The target is a sensory transduction regulator: MKELNLIESITVEQLSEVLQAAGYRVNRTEQNDVVQLLSASQGIGYAVRFGNPAVEPGAYVDYTFSCALRIQGELPSGLAEQWNTSRRFARVSRQGEFLVMEMDVIVAAGVSEKHLRSTLELWDRLLLEFIVYLRDYSRNAAAEQAPAAETADSTAEVSPEEA

The starting binder is a 118-residue nanobody (VHH): QVKLEESGGGLVQAGGSLRLSCAASGSTSSISFMGWFRQAPGKEREFVADILLSAGITYYADSVKGRFTIYRDNYKNTVYLQMNSLKPEDTAVYYCNAFAIPEFKEYWGQGTQVTVSS

The two are predicted to dock like this:
């Protein structure tokens, strides 16, 4: 019966309940009348931002999952572009000092609760893929720039990292 | 700064087992993956295995799947590589490796020699 009920708009509390039902801890924040949900999956923090308002006050017709990582080293060139050309569902961009992955979810015109759960499962998988991608892309970039050699420099404070 | 200390290498006959350990110290909160690479004489360093520390999800090179197992301790600051059914081709210096996502940076240990005799 619940699978026959369509969700055409969603409140912050409703989406928080969806996340909690899936086993996530969720913190709500509000600054300057902008509300976000904060959560984490597999130790990777993310936020949910709400988008276009619905006709019913306090409800929205879309929302965005967002993972923002503060860049603390040198971002390998081409990282975001290659993700965006080779991957689906989520986009990656550099936004100031942050590398950001985002996925939009639309509920306008109606979706099932099962659909909401499926998009959360997709986001969860994308978070892991993103972290693995960052590792792999960065390792390949470093290997291409590394001096031949110092694989295991003993006393080395030699980092494999290359500028 | 992150420092990685390996132990557990040595000489073993083919078919035998060894367990490597790597302990991380220093600024370890930024480390996302820990694991192992190896380098045999005359060859390039190659990936062996690593583990996503937050979730315990493991990754293996095809050449070691089913024979090697990586796991972490309960405090997530030490990883182990259990190496079973060792072959002479596994002979190499094994390096602990850690990857820090916010820094886009790898850290390396000093290496430990594993020698598998035929």
């Amino acid at each position: 019966m619940k699978e026959l009920n369509l969700i055409e708009s969603i409140t912050v509390e409703q989406l928080s309940e969806v996340l909690q039902a899936a086993g996530y801890r969720v913190n709500r924040t509000e600054q300057n009348d902008v509300v976000q949900l904060l959560s984490a999956s597999q130790g990777i923090g993310y936020a949910v931002r709400f988008g276009n308002p619905a006709v019913e006050p306090g409800a929205y017709v879309d929302y965005t999952f967002s993972c923002a990582l503060r860049i603390q080293g040198e971002l390998p060139s081409g990282l975001a572009e290659q993700w965006n050309t080779s991957r689906r569902f989520a986009r990656v961009s550099r936004q100031g000092e942050f590398l950001v992955m985002e996925m939009d979810v639309i509920v306008a015109a109606g979706v099932s609760e099962k659909h909401l759960r499926s998009t959360l499962e997709l986001w969860d998988r994308l978070l892991l893929e993103f972290i693995v991608y960052l590792r792999d892309y960065s390792r390949n970039a470093a290997a291409e720039q590394a001096p031949a050699a110092e694989t295991a420099d003993s006393t080395a404070e030699v980092s494999p990292e290359e500028a | 700064q992150v420092k990685l200390e390996e132990s557990g290498g040595g000489l073993v006959q083919a078919g035998g087992s060894l367990r490597l350990s790597c302990a991380a110290s220093g600024s370890t909160s930024s480390i996302s993956f820990m694991g192992w690479f190896r380098q045999a004489p005359g060859k390039e360093r190659e990936f062996v295995a690593d583990i996503l520390l937050s979730a315990g999800i493991t990754y293996y090179a095809d050449s070691v799947k089913g024979r090697f197992t990586i796991y972490r301790d309960n405090y997530k600051n030490t990883v182990y590589l259990q190496m079973n059914s060792l072959k002479p081709e596994d002979t190499a210096v094994y390096y602990c490796n850690a990857f820090a996502i916010p820094e886009f940076k790898e850290y390396w240990g000093q290496g430990t020699q594993v020698t598998v005799s035929s």

The site centres on a target helix that presents hydrophobic Leu128, Ile131, Val132 and Leu134, followed by polar Arg135, Ser138 and Arg139. It is flanked by a target loop at Gln42 and by the stretch from Ile71 to Pro76. Initially, binder Phe33, Phe99 and Ile101 lie against the helix, while binder Asp50 and Glu106 form salt bridges to its arginines. CDR2 reaches the Gln42 loop, and CDR3 covers the other flank.

Numbering is sequential along each chain and follows no antibody scheme. All structures and changes in binding here are computed, not measured. Each mutant is made from and compared with the current lead, which at first is the starting design.

## Mutant 1: p.Phe33Tyr

In CDR1, p.Phe33Tyr is predicted to strongly disfavor binding. The original phenylalanine rests on target Ile131, Val132 and Arg135, while the mutant gives no reliable pose. Tyrosine adds only a hydroxyl, so the ring tip may lack either room or a hydrogen-bond partner.

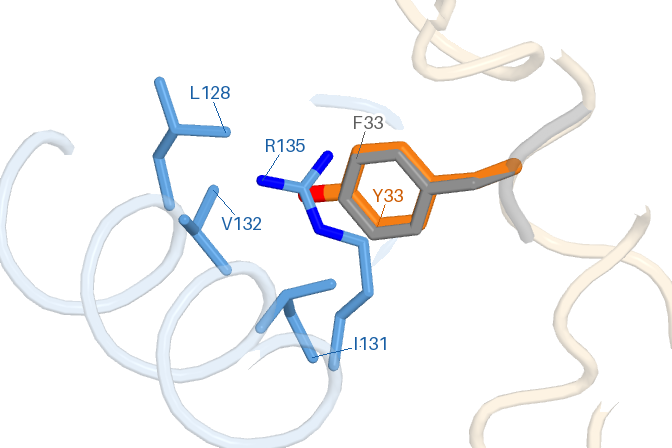
The p.Phe33Tyr mutant is laid onto the earlier pose near target Leu128, Ile131, Val132 and Arg135, with the old side chain gray, the new one orange and target residues blue. Throughout, dashed lines are the polar contacts of just the one model drawn; the text follows the consensus of the predictions, so the two can differ.

## Mutant 2: p.Phe33Glu, p.Glu103Asn, p.Lys105Arg

Together, p.Phe33Glu, p.Glu103Asn and p.Lys105Arg make for a much worse predicted binder, with no dependable pose. In the lead, binder Glu103 only grazes target Gln72, Gly73 and Glu74, and binder Lys105 has no consistent partner. Putting a charge where Phe33 meets hydrophobic surface is the likeliest problem, though the effects cannot be separated.

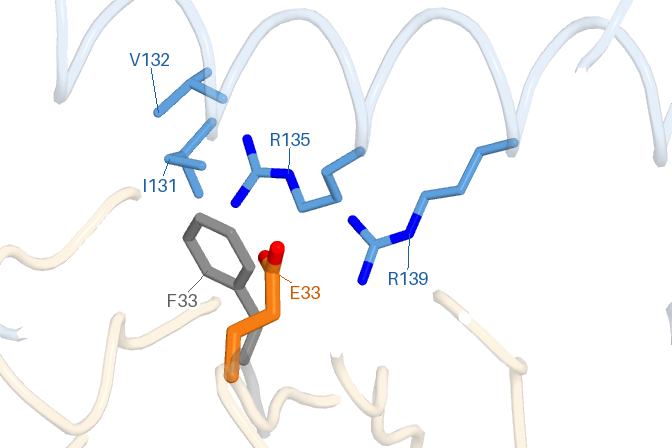
The p.Phe33Glu substitution is overlaid on the earlier pose beside target Ile131, Val132, Arg135 and Arg139.

## Mutant 3: p.Phe33Ile

Compared with the current lead, p.Phe33Ile is expected to bind far more weakly. Again no convincing complex emerges. Isoleucine is hydrophobic but shorter and branched, which suggests that target Ile131, Val132 and Arg135 need the broad, flat face of a phenyl ring.

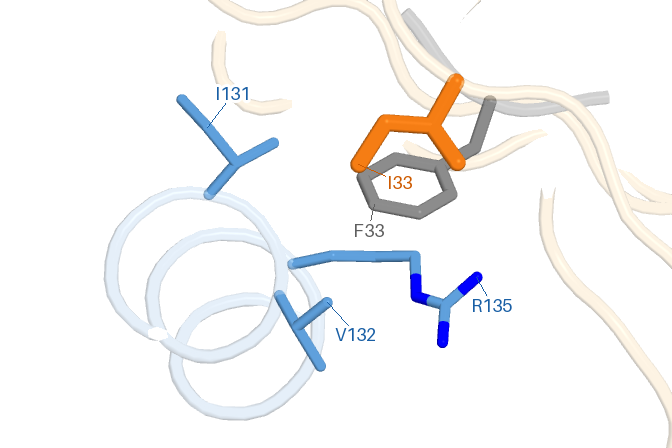
The p.Phe33Ile substitution is shown with target Ile131, Val132 and Arg135.

## Mutant 4: p.Glu103Tyr

The next change is p.Glu103Tyr in CDR3, and the predicted outcome is an improvement. Where glutamate skims the target loop, tyrosine settles against its Gln72. The pose shifts, and binder Phe104 gains contact with target Tyr137. The benefit could come from both the ring's own packing and the reseating of its neighbor. This mutant becomes the current lead.

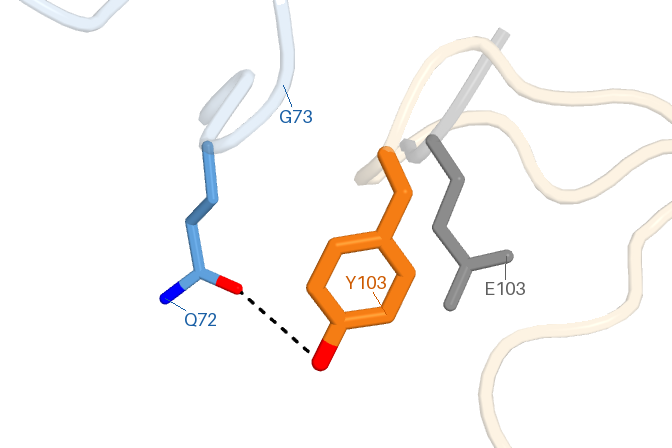
The p.Glu103Tyr substitution appears beside target Gln72 and Gly73.

## Mutant 5: p.Ser54Thr, p.Ile101Phe, p.Glu106Ile

Combining p.Ser54Thr, p.Ile101Phe and p.Glu106Ile greatly weakens predicted binding. Binder Thr54 preserves the hydrogen bond to the target Gln42 backbone, and Phe101 trades target Leu134 for Leu69. Binder Ile106 lies against target Ser138, Arg139 and Ala142, which the lead's glutamate only brushes.

The pose moves, however, and binder Phe104 loses target Tyr137 and Ser138. The new packing may come at the expense of better packing nearby, though this mutant cannot show which substitution is responsible.

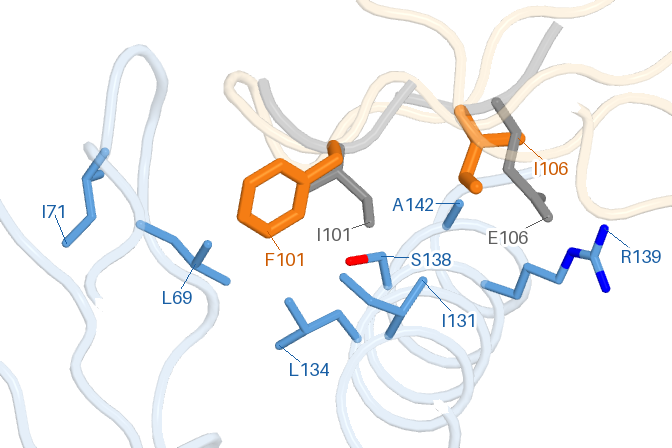
The p.Glu106Ile and p.Ile101Phe substitutions are shown among target Leu69, Ile131, Leu134, Ser138, Arg139 and Ala142.

## Mutant 6: p.Phe99Trp

Within CDR3, p.Phe99Trp heavily disfavors binding in the model. Tryptophan touches the same target residues as phenylalanine: Leu134, Arg135 and Ser138. Nearby, binder Asp50 loses its packing against target Arg135, and binder Phe104 exchanges target Leu79 and Tyr137 for Ile71. The larger ring probably crowds its neighbors.

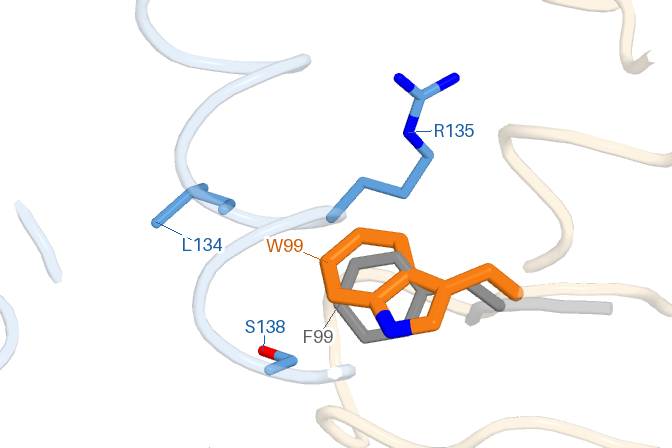
The p.Phe99Trp substitution is drawn with target Leu134, Arg135 and Ser138.

## Mutant 7: p.Ser54Gln, p.Tyr59Leu, p.Phe104Trp

Against this target, p.Ser54Gln, p.Tyr59Leu and p.Phe104Trp make for a far poorer predicted binder. In the lead, binder Ser54 hydrogen-bonds to target Gln42, and binder Tyr59 covers target Val132. Binder Phe104 sits in a pocket lined by target Leu75, Pro76, Leu79, Leu134, Tyr137 and Ser138. Tryptophan may overfill it, but the mutant yields no trustworthy pose, and any of the substitutions could contribute.

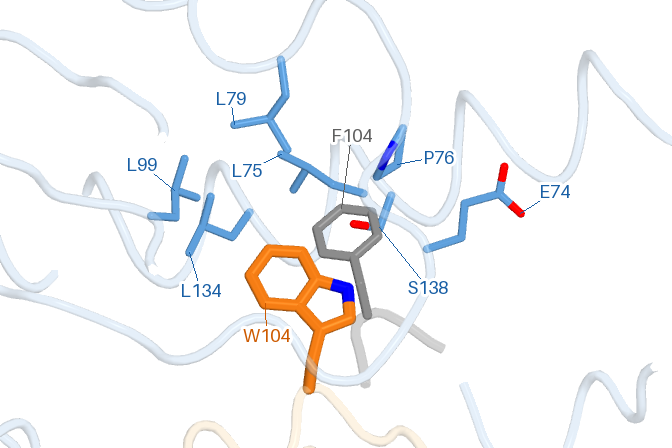
The p.Phe104Trp substitution appears among target Leu75, Pro76, Leu79, Leu134 and Ser138.

## Mutant 8: p.Phe104Leu

The p.Phe104Leu mutant is predicted to bind more weakly than the current lead. Leucine keeps target Leu134 and picks up Ile71, but gives up the rest of the pocket. As the pose shifts, binder Asp50, Tyr59 and Ile101 also lose packing on the helix. Leucine seems too small to span the space that phenylalanine fills.

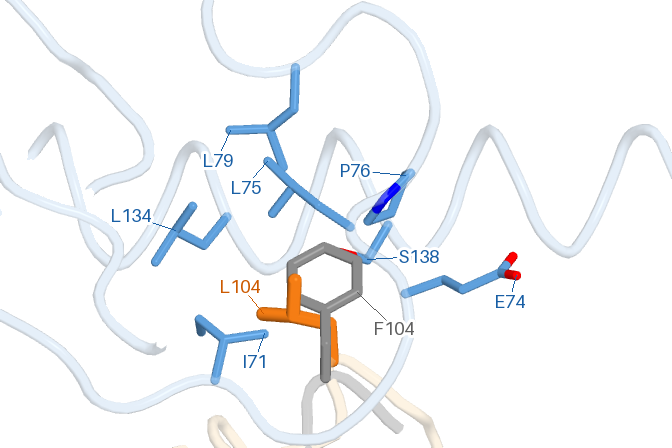
The p.Phe104Leu substitution is shown with target Ile71, Leu75, Pro76, Leu79 and Leu134.

## Mutant 9: p.Tyr59Ser

With p.Tyr59Ser in CDR2, the computed outcome is a steep decline. Tyrosine reaches target Val132, whereas serine makes no lasting contact. The binder shifts, and although its Pro102 gains packing on target Gln72, its Asp50 and Phe104 lose packing on target Arg135 and Tyr137, respectively. The large ring may help brace the binder on the helix.

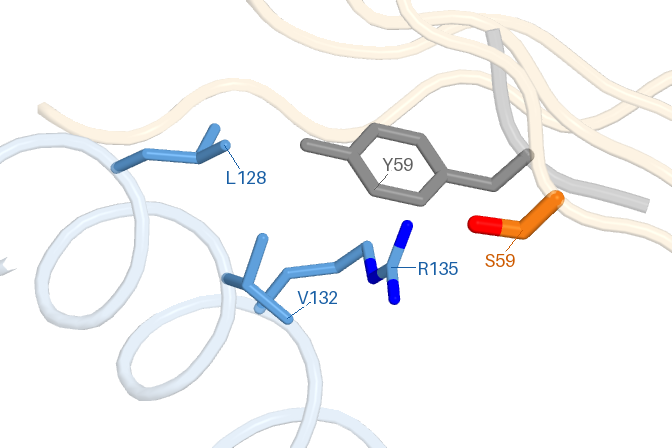
The p.Tyr59Ser substitution is drawn beside target Leu128, Val132 and Arg135.

## Mutant 10: p.Phe104Ile

The p.Phe104Ile substitution sharply weakens modelled binding. Isoleucine leaves the pocket and touches target Leu99 instead. Binder Ile101 gains target Ile44 and Leu69, and the backbone hydrogen bond of binder Pro102 slips from target Gln72 to Arg70. Like leucine, isoleucine lacks the ring's reach, and its branching near the backbone may explain why it fares worse still.

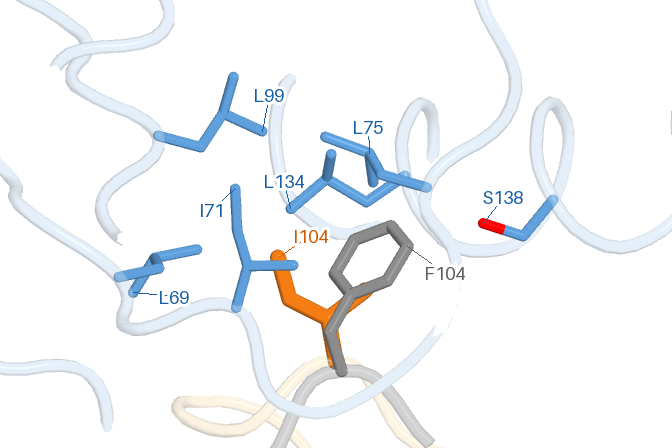
For p.Phe104Ile, the old binder is laid onto the new pose near target Leu69, Ile71, Leu75, Leu99 and Leu134.

## Mutant 11: p.Ile101Phe

On its own, p.Ile101Phe is predicted to strongly disfavor binding. The ring keeps target Ile131 but swaps Leu134 for Leu69, the pose moves, and binder Phe104 loses target Tyr137. Extra bulk here apparently unseats CDR3. It could be enough to account for mutant 5, although that does not clear the other substitutions made there.

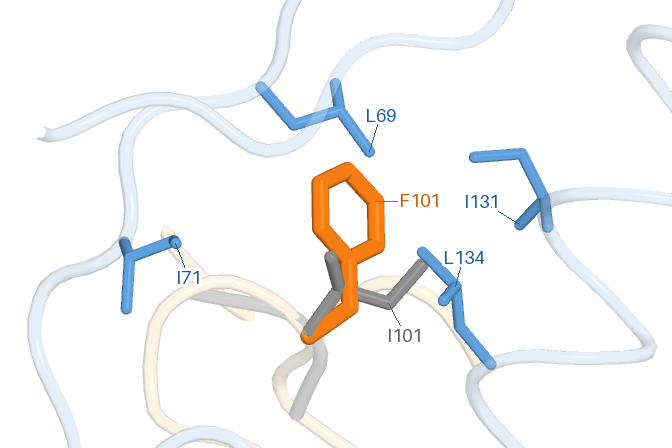
The p.Ile101Phe substitution appears with target Leu69, Ile71, Ile131 and Leu134.

## Mutant 12: p.Asp50Asn, p.Ile101Val, p.Tyr103Ala

The set p.Asp50Asn, p.Ile101Val and p.Tyr103Ala makes for a much worse binder in the prediction, and no pose is credible. Neutral asparagine cannot keep the aspartate's salt bridge to target Arg135. Valine offers less surface to target Ile131 and Leu134, and alanine removes the ring resting on target Gln72. Each loss is plausibly costly, but their shares are unknown.

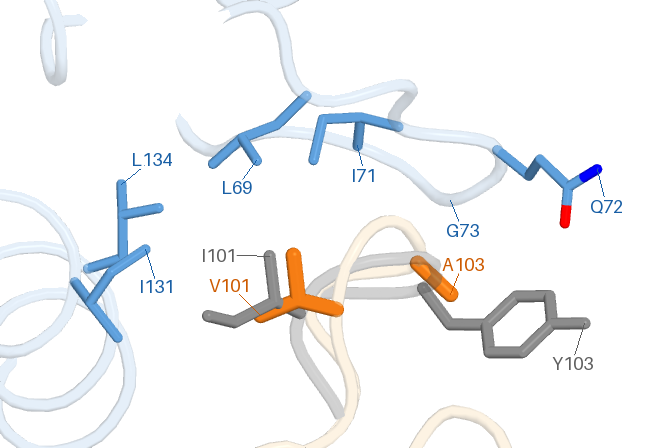
The p.Ile101Val and p.Tyr103Ala substitutions are overlaid on the earlier pose near target Ile71, Gln72, Ile131 and Leu134.

## Mutant 13: p.Leu52Ser

Relative to the current lead, p.Leu52Ser is expected to bind far more weakly. This CDR2 leucine leans on target Ile131, and the serine mutant cannot be placed with confidence. A small polar side chain probably leaves a gap over hydrophobic surface.

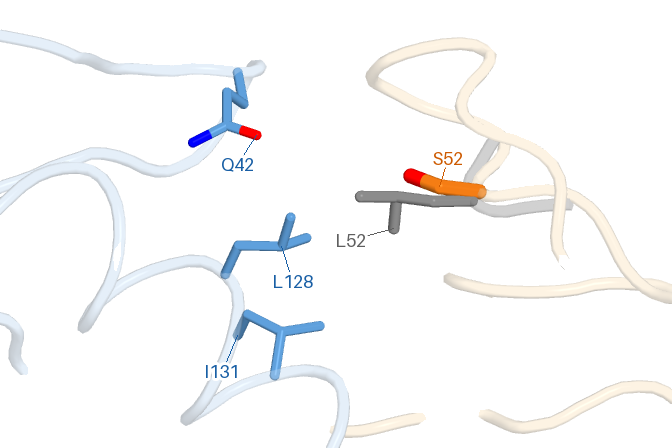
The p.Leu52Ser mutant is laid onto the earlier pose beside target Gln42, Leu128 and Ile131.

## Mutant 14: p.Phe99Asn

Here the change is p.Phe99Asn, and predicted binding declines. Asparagine retains target Arg135 but loses Leu134 and Ser138. In the shifted pose, binder Phe104 also parts from target Leu134, Tyr137 and Ser138. Taken with the tryptophan result, this suggests that phenylalanine is sized to cover the helix while leaving Phe104 well seated.

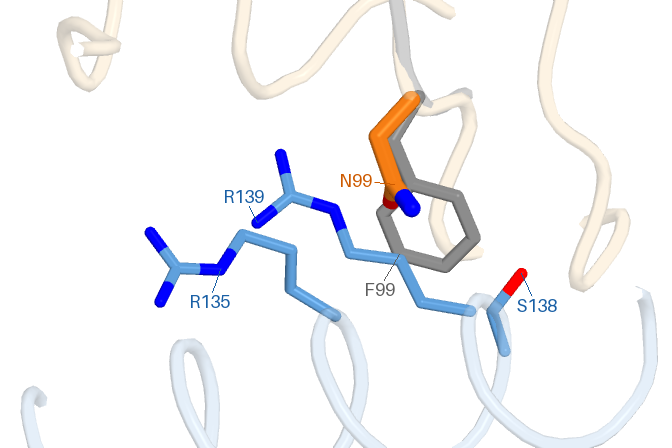
For p.Phe99Asn, the old binder is laid onto the new pose with target Arg135, Ser138 and Arg139.

## Mutant 15: p.Leu52Trp

Introducing p.Leu52Trp greatly weakens computed binding. Tryptophan keeps target Ile131 and adds Ile44. However, binder Phe33 loses target Val132, binder Ile57 loses target Leu128, and binder Ser54 no longer hydrogen-bonds to target Gln42. The bulky indole may act as a wedge that holds its neighbors off the surface.

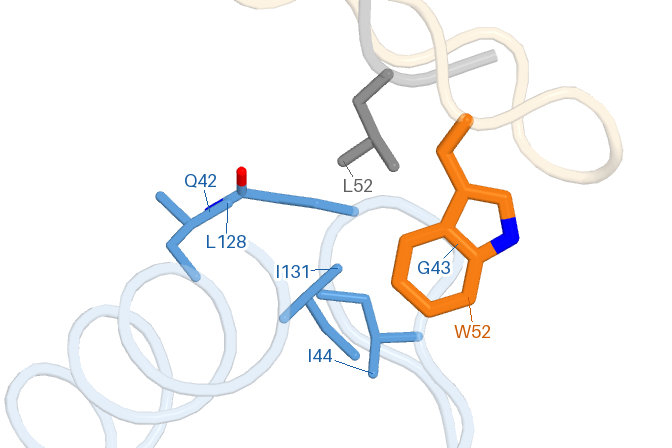
The p.Leu52Trp substitution is shown among target Gln42, Gly43, Ile44, Leu128 and Ile131.

## Mutant 16: p.Leu52Tyr

At the same position, p.Leu52Tyr is predicted to favor binding. Tyrosine keeps target Ile131, extends its packing to Gln42, Ile44 and Leu128, and hydrogen-bonds to the Gln42 backbone. The pose adjusts, costing binder Ser54 its own bond to that backbone and binder Tyr59 its contact with target Val132.

Tyrosine seems to fill space that leucine and serine leave empty while replacing the lost hydrogen bond, which tryptophan does not do. This mutant, carrying Tyr52 and Tyr103, becomes the current lead.

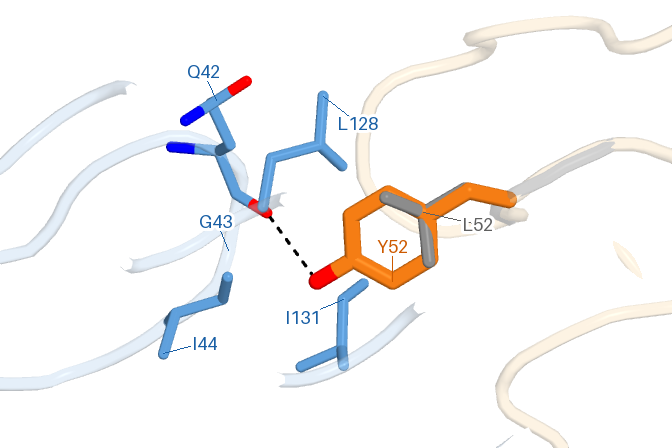
For p.Leu52Tyr, the old binder is laid onto the new pose among target Gln42, Gly43, Ile44, Leu128 and Ile131.

## Mutant 17: p.Ala100Val, p.Pro102Ala, p.Glu106Asn

In CDR3, p.Ala100Val, p.Pro102Ala and p.Glu106Asn make for a better predicted binder. Binder position 100 has no stable target contact before or after, and Ala102 retains proline's backbone hydrogen bond with target Gln72. Binder Asn106 hydrogen-bonds to target Ser138, where glutamate had lain against Arg139. The pose shifts, and binder Ile101 loses target Leu134.

The new hydrogen bond may help, as may altered loop geometry, but no substitution can be credited alone. All three are kept.

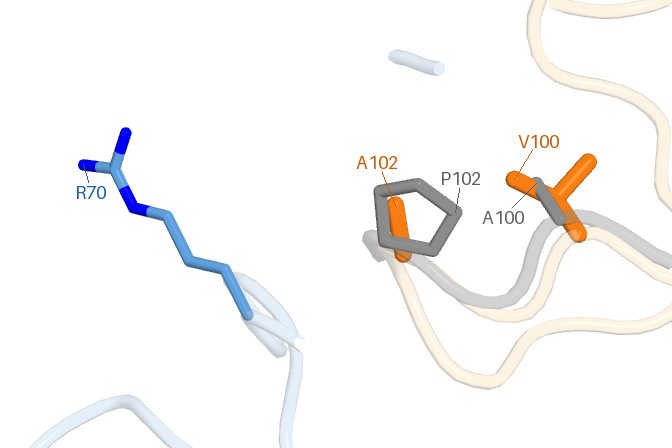
The p.Pro102Ala and p.Ala100Val substitutions are drawn with target Arg70.

## The final design and what the target wants

Mutant 17 is the best design overall and is predicted to bind far better than the start. It carries p.Leu52Tyr, p.Ala100Val, p.Pro102Ala, p.Glu103Tyr and p.Glu106Asn, and its interface is modelled with confidence.

Its sequence is: QVKLEESGGGLVQAGGSLRLSCAASGSTSSISFMGWFRQAPGKEREFVADIYLSAGITYYADSVKGRFTIYRDNYKNTVYLQMNSLKPEDTAVYYCNAFVIAYFKNYWGQGTQVTVSS

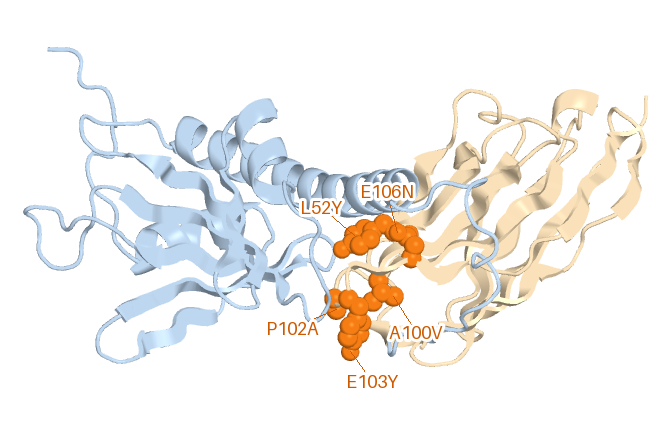
The whole final complex shows the target in pale blue, the binder in pale orange and the side chains that differ from the start as orange spheres.

The predictions favor closely fitted aromatic side chains along the target helix. Phenylalanine beats every alternative tried at binder position 33, over target Ile131, Val132 and Arg135; at 99, over target Leu134, Arg135 and Ser138; and at 104, in the pocket between the helix and target Leu75, Pro76 and Leu79. Binder Ile101 and Tyr59, which touches target Val132 again in the final model, are also worth keeping.

At the flanks, tyrosine is favored at binder position 52, where it combines packing with a backbone hydrogen bond, and at 103, against target Gln72. The final model meets the polar part of the helix with binder Asp50, paired with target Arg135 and Arg139, and binder Asn106, bonded to target Ser138, although neither position is tested alone. It also preserves the backbone bond from binder position 102 to target Gln72, which does not require proline.

In the binder, the predictions argue against tryptophan at 52 or 99, phenylalanine at 101, a hydroxyl on the ring at 33, aliphatic replacements at 33 or 104, and small polar residues at 52, 59 or 99. A larger side chain can gain a contact and still lower predicted binding, so check what each substitution does to its neighbors, particularly Phe104.